# Shaping a minibinder for a Herbaspirillum helix-turn-helix protein

The target, a helix-turn-helix domain-containing protein from Herbaspirillum, possibly one domain of it: MKVFAMIRLPEIGSAVRARRQEVGLSPQQLAAFSGMDARALVALENGTLADIGYNQLAVLLQLLSLSFGELNTSARLSKRALWMAAKNISVSYRTEISPDMLRTVLLTGACPTEYISNIGTFLDETPLELAIMAVEEATDDPQTRAHIWRQIATLASQHASVRNVLWQPRDGFDE

The starting binder, 81 residues long: LVVLRYYKTLNFIIDELEKNLGDPPQRDFLLEMLGIHYRAAKEALEEERARGLTEEQAEEVRRQGEEVDRRIADVLKKANQ

Folding the sequences together gives this model.
Amino acid sequence: MKVFAMIRLPEIGSAVRARRQEVGLSPQQLAAFSGMDARALVALENGTLADIGYNQLAVLLQLLSLSFGELNTSARLSKRALWMAAKNISVSYRTEISPDMLRTVLLTGACPTEYISNIGTFLDETPLELAIMAVEEATDDPQTRAHIWRQIATLASQHASVRNVLWQPRDGFDE
Amino acid sequence: LVVLRYYKTLNFIIDELEKNLGDPPQRDFLLEMLGIHYRAAKEALEEERARGLTEEQAEEVRRQGEEVDRRIADVLKKANQ
């Protein structure tokens, strides 16, 4: 059984605690081995640590024979982000947008009138991780993907998206 | 409220998870979607509480949020079997 939500500190902390106990180390011993402050380690294990440096976390995970997941997530490899995004932006509306129609809007920058609300919700609410995967799925060509981001910026302006600033290019020189 | 739309998406993902517990590729995809949308719902709730909720809105958010949390706990338990 795989859990793909282990990218948050409380879930990482639970895994650290379980492995530490499994190998018979006290929190103080593990803190000493890792060079980590013992209070911070206890806070990590209890899910109350606000932040930890990447290099410190890597040392801790290596000591316990833990690793982050695959470099590419199973979700990215599944290539179903357009489907999920289309479902997400349809749940509150009588009109459902298909994954193929969403793909076409992204590729062309043209939003049919009956899908104005769905596309507005995409721009306002779709989690960025999902939006990035959806743009990646829309085409195999990186130059076309760069163009899609510019089309999203135009759509966001046209739809008066509450996230309009997020979508707009900052420098405008990159493809 | 945006958080209530996220609760609709979370319930859809949970429904799909329950149908696909026996299909590891689809199950794993849906578990990742669950995590992404759960974080988004929490962020939306924090923002909407900061702007102020009516008493009626706060009660509805509480009721739906507790049900979603219960359903998530249940489906994760089933997925770990």

The target's site includes a helical stretch from Arg80 to Val91, another around Glu129 and Met133, and nearby Glu125 and Pro127. The binder faces it with helix 1 and helix 2. Every structure and binding effect here is computed, not measured.

Each step mutates the best design so far, called the reference, and is compared with it. Mutated residues are always the binder's.

## Step 1: Lys19Glu and Asp28Glu

Q: Lys19 in helix 1 and Asp28 in helix 2 make no lasting target contact. Is it true that Lys19Glu with Asp28Glu would leave binding unaffected?

A: No, predicted binding rises, and this becomes the reference. Neither glutamate holds a target contact, so the cause is unclear, though binder Leu30 now rests against target Trp83.

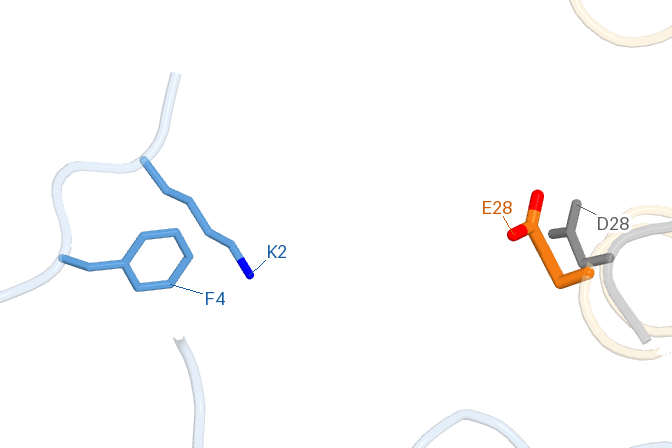
Asp28Glu with target Lys2 and Phe4; close-ups show old side chains gray, new ones orange and target residues blue. Throughout, dashed lines are the polar contacts of just the one model drawn; only those that persist from model to model count as bonds in the text.

## Step 2: Arg5Ser and Glu32Val

Q: Arg5 in helix 1 meets target Val91 and Ser92 and forms a salt bridge with Glu125. Glu32 in helix 2 grazes target Ser65, Ser74 and Met133. Does the Arg5Ser, Glu32Val variant bind less well than the reference?

A: No, it is predicted to bind about as well, and the reference stays. Ser5 loses the bridge, while Val32 meets target Leu71 and Ala75. The bridge may be dispensable, or the new nonpolar contacts may offset its loss.

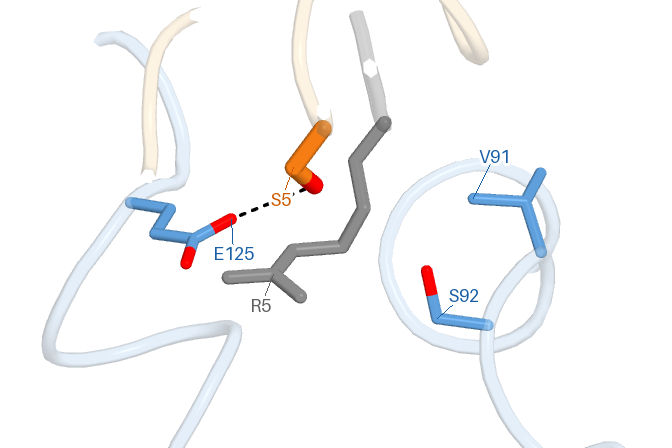
Arg5Ser with target Val91, Ser92 and Glu125.

## Step 3: Val2Arg, Tyr7Phe and His37Phe

Q: In helix 1, Val2 touches target Glu125 and Tyr7 has no lasting target contact. His37 in helix 2 touches target Met84. Are Val2Arg, Tyr7Phe and His37Phe together harmful or helpful?

A: Helpful, the prediction suggests, and all three enter the reference. Arg2 still touches Glu125 and Phe7 stays clear of the target. Phe37 reaches target Met84, Asn88, Pro127 and Leu130. A nonpolar ring plausibly suits this largely greasy patch better than polar histidine, though the step does not isolate it.

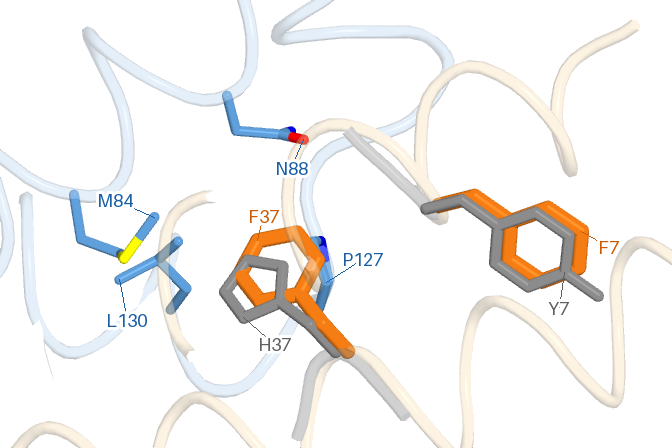
His37Phe and Tyr7Phe with target Met84, Asn88, Pro127 and Leu130.

## Step 4: Gln26Glu and Glu32Phe

Q: In helix 2, Gln26 brushes target Ser78 and Arg80, and Glu32 now forms a salt bridge with target Arg76. Do Gln26Glu and Glu32Phe cost us any binding?

A: No, predicted binding holds, and the reference is unchanged. Glu26 pairs with Arg80, while Phe32 gives up Arg76 for target Ala75 and Met133. Gains and losses may cancel, or neither position may matter much.

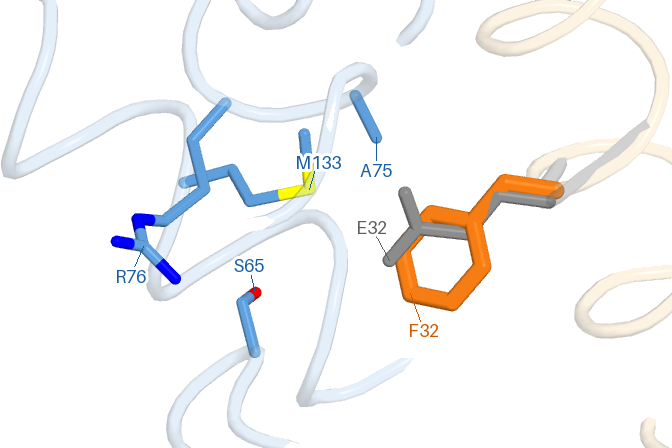
Glu32Phe with target Ser65, Ala75, Arg76 and Met133.

## Step 5: Arg2Val, Gln26Asn and Met33Gln

Q: Arg2 touches target Glu125, Gln26 brushes Ser78 and Arg80, and Met33 in helix 2 lies against target Met84 and Met133. Would Arg2Val, Gln26Asn and Met33Gln strengthen the grip?

A: No, modelled binding stays roughly where it was, so none is kept. Val2 and Asn26 make the same contacts as their predecessors. Gln33 loses Met133 but keeps Met84, perhaps because glutamine is similar to methionine in length.

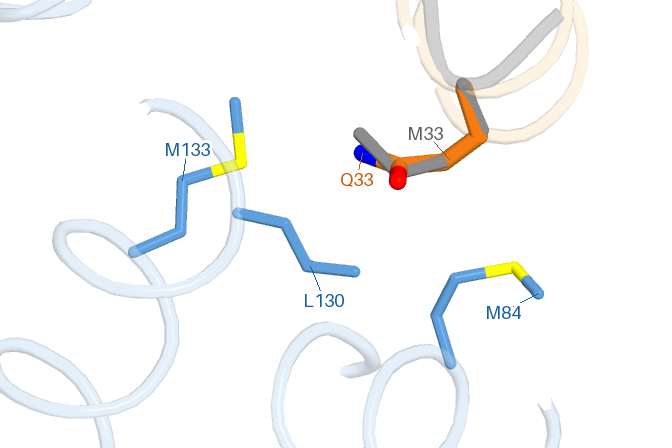
Met33Gln with target Met84, Leu130 and Met133.

## Step 6: Glu18Asn and Gln26Glu

Q: Glu18 in helix 1 has no lasting target contact, and Gln26 only skims target Ser78 and Arg80. What happens to binding with Glu18Asn and Gln26Glu?

A: It is expected to stay put, and so does the reference. Asn18 stays clear of the target, and Glu26 again forms a salt bridge with Arg80. The pairing seems to add little, perhaps because water competes for both charges.

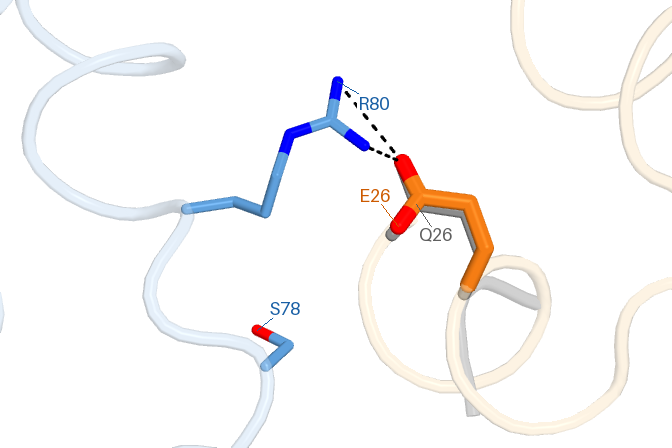
Gln26Glu with target Ser78 and Arg80.

## Step 7: Phe37His and Arg39Met

Q: Phe37 covers target Met84, Asn88, Pro127 and Leu130, and Arg39 in helix 2 forms a salt bridge with target Glu129. Is it true that Phe37His with Arg39Met would leave binding unaffected?

A: No, predicted binding drops sharply, and both are discarded. His37 keeps only Met84 and Pro127, and Met39 has no lasting target contact. Poorer nonpolar packing, the lost bridge or both could be responsible.

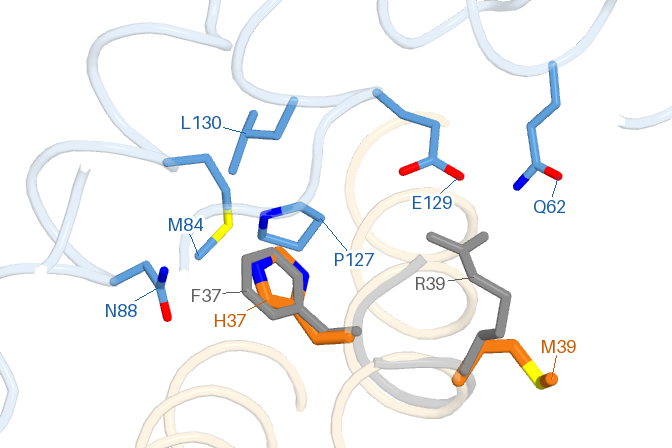
Phe37His and Arg39Met with target Gln62, Met84, Asn88, Pro127, Glu129 and Leu130.

## Step 8: Arg5Val and Phe29Tyr

Q: Arg5 touches target Ser92 and pairs with Glu125. Phe29 in helix 2 nestles among target Arg80, Ala81, Trp83, Met84 and Met133. Does the Arg5Val, Phe29Tyr variant bind less well than the reference?

A: Yes, far less well in the model, so the reference stands. Val5 loses the bridge. Tyr29 hydrogen-bonds to the backbone of Arg80 and Ala81 and still touches Arg80, but leaves Trp83, Met84 and Met133. Since step 2 tolerated losing Arg5, the likelier cause is the added hydroxyl drawing the ring from its nonpolar seat.

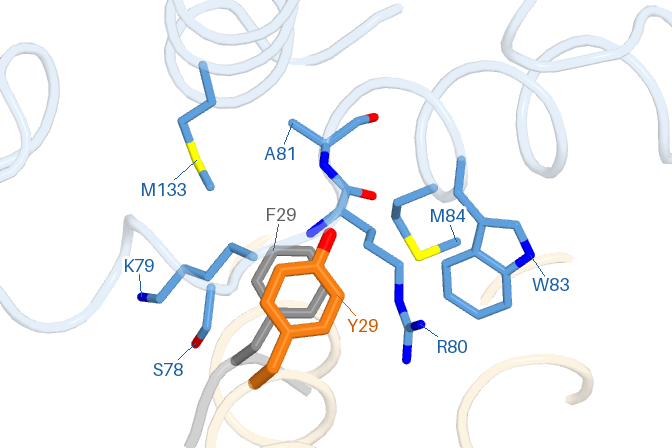
Phe29Tyr with target Ser78, Lys79, Arg80, Ala81, Trp83, Met84 and Met133.

## Step 9: Arg2Lys and Arg39Pro

Q: Arg2 rests against target Glu125, and Arg39 pairs with target Glu129. Are Arg2Lys and Arg39Pro harmful or helpful?

A: Neither, by the prediction, and the reference remains. Lys2 keeps its contact. Pro39 loses the bridge, and binder Phe29 slips from target Ala81 and Met133. Proline usually strains a helix, and the contacts do not explain this tolerance. It does suggest that Phe37His drove the drop in step 7.

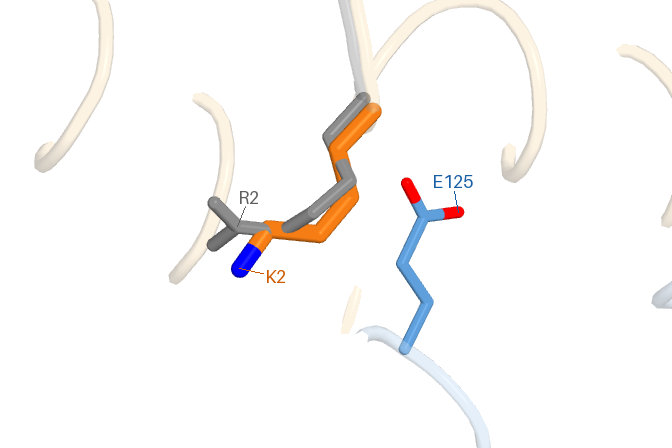
Arg2Lys with target Glu125.

## Step 10: Glu16Asp, Phe29Leu and Leu30Phe

Q: Glu16 in helix 1 and Leu30 in helix 2 touch target Trp83, while Phe29 spans Arg80, Ala81, Trp83, Met84 and Met133. Do Glu16Asp, Phe29Leu and Leu30Phe cost us any binding?

A: Yes, much predicted binding is lost, and none is kept. The shorter Asp16 only grazes Trp83, Phe30 still meets it, and Leu29 retains just Arg80. Alongside step 8, this suggests that position 29 needs a broad, wholly nonpolar ring, though the other mutations may contribute.

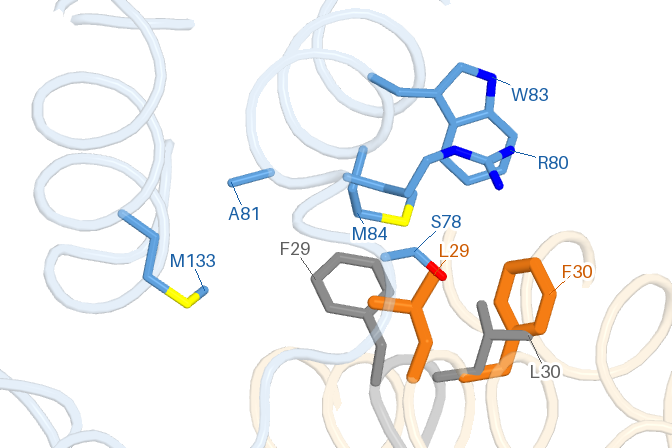
Phe29Leu and Leu30Phe with target Ser78, Arg80, Ala81, Trp83, Met84 and Met133.

## Step 11: Phe12Gln and Leu30Lys

Q: Phe12 in helix 1 lies against target Trp83, Met84 and Lys87, and Leu30 also touches Trp83. Would Phe12Gln and Leu30Lys strengthen the grip?

A: No, the computed grip weakens greatly, and the reference stays. Gln12 merely brushes target Lys87 and Val91. Lys30 keeps Trp83 but brings a positive charge near target Arg80, and binder Phe29 loses Ala81 and Met133. Lost nonpolar cover and charge repulsion are both plausible causes.

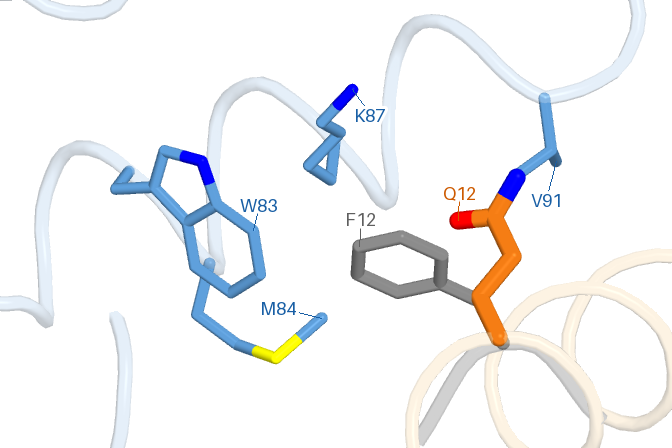
Phe12Gln with target Trp83, Met84, Lys87 and Val91.

## Step 12: Lys8Ile and Phe37Thr

Q: Lys8 in helix 1 touches target Val91, and Phe37 covers Met84, Asn88, Pro127 and Leu130. What happens to binding with Lys8Ile and Phe37Thr?

A: Predicted binding goes down steeply, so both are dropped. Ile8 keeps Val91, but Thr37 holds no target contact, and binder Phe12 loses Met84. Threonine is probably too small and polar to fill the ring's place.

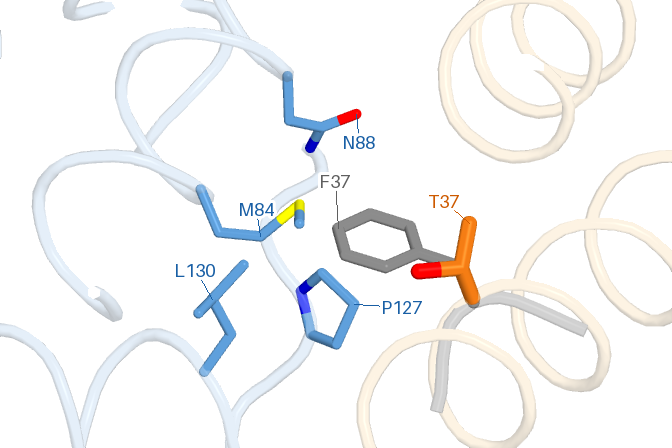
Phe37Thr with target Met84, Asn88, Pro127 and Leu130.

## Step 13: Asp23Asn and Ala40Ser

Q: Asp23, in a loop, has no lasting target contact, and Ala40 in helix 2 skims target Pro127. Is it true that Asp23Asn with Ala40Ser would leave binding unaffected?

A: Yes, essentially unaffected in the model, and the reference is retained. Asn23 stays clear and Ser40 still skims Pro127, as might be expected of mild changes at the margins.

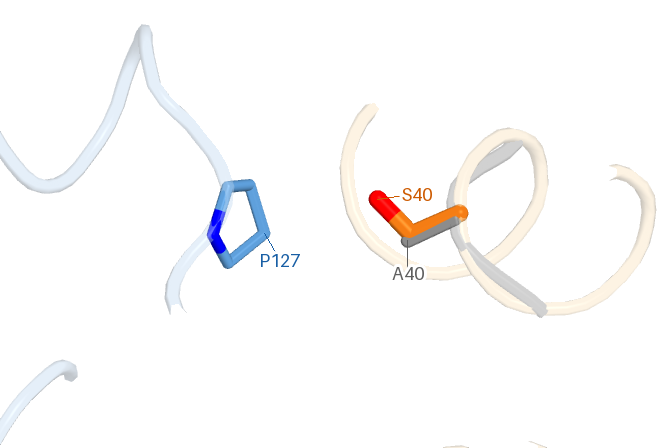
Ala40Ser with target Pro127.

## Step 14: Phe12Leu, Glu32Gln and Phe37Gln

Q: Phe12 touches target Trp83, Met84 and Lys87, Glu32 pairs with Arg76, and Phe37 covers Met84, Asn88, Pro127 and Leu130. Does the Phe12Leu, Glu32Gln, Phe37Gln variant bind less well than the reference?

A: Yes, it is predicted to bind less well, and it is set aside. Leu12 only grazes Lys87, Gln32 loses the bridge, and Gln37 just brushes Asn88 and Pro127. Removing both rings from Met84 is the likely cause. The contacts do not explain why the drop is milder than in step 12.

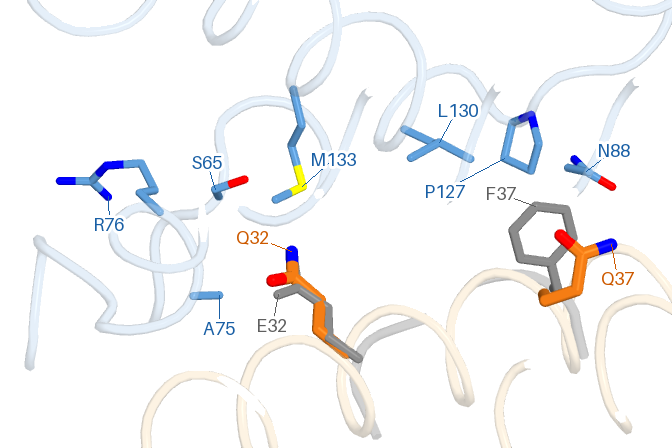
Phe37Gln and Glu32Gln with target Ser65, Ala75, Arg76, Asn88, Pro127, Leu130 and Met133.

## Step 15: Arg5Ser and Phe37His

Q: Arg5 touches target Ser92 and pairs with Glu125, while Phe37 sits on Met84, Asn88, Pro127 and Leu130. Are Arg5Ser and Phe37His harmful or helpful?

A: Very harmful, the prediction suggests, and neither is kept. Ser5 trades the bridge for a hydrogen bond to Ser92, and His37 again loses Asn88 and Leu130. Arg5Ser was tolerated in step 2, so histidine is the stronger suspect.

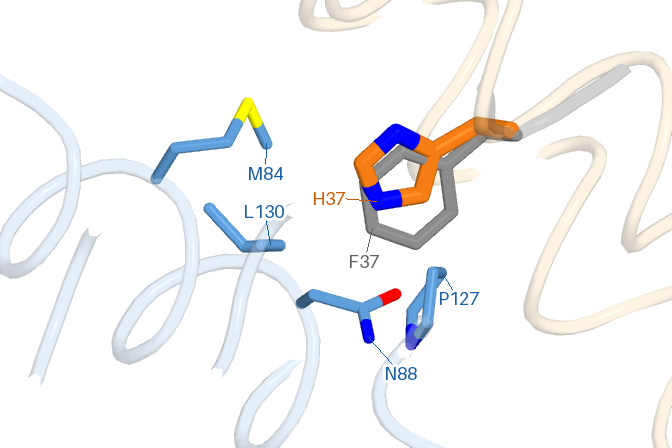
Phe37His with target Met84, Asn88, Pro127 and Leu130.

## The resulting design

The best design is the reference from step 3: LRVLRYFKTLNFIIDELEENLGDPPQREFLLEMLGIFYRAAKEALEEERARGLTEEQAEEVRRQGEEVDRRIADVLKKANQ

It carries Val2Arg, Tyr7Phe, Lys19Glu, Asp28Glu and His37Phe. It is predicted to bind far better than the start, with a confidently modelled interface.

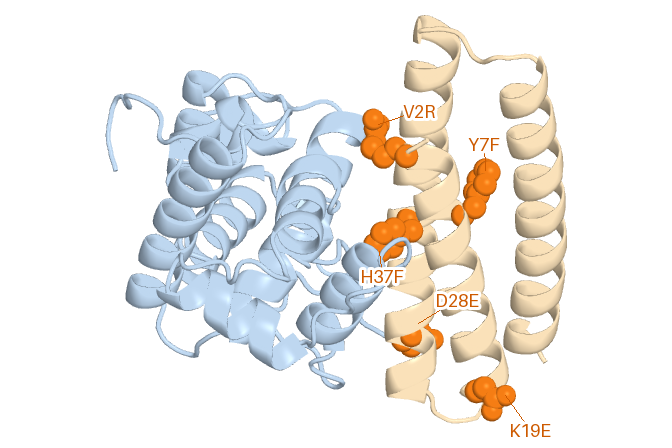
The whole final complex, with the target pale blue, the binder pale orange and side chains that differ from the start as orange spheres.

## What this target wants

The predictions favor nonpolar rings gathered around target Met84: binder Phe12 toward Trp83 and Lys87, Phe29 toward Trp83 and Met133, and Phe37 toward Pro127 and Leu130. Every variant replacing one of them fares worse. Support is strongest for Phe37, although no mutation is tested alone.

Binder positions 2, 26 and 32 accept varied side chains, and position 33 tolerates glutamine. Salt bridges seem secondary, since those from binder positions 5, 32 and 39 can each be lost in some variant without a predicted penalty.

The predictions argue against smaller or more polar replacements for these phenylalanines, even histidine at 37 or tyrosine at 29. More tentatively, they favor keeping position 30 nonpolar and avoiding positive charge there, close to target Arg80.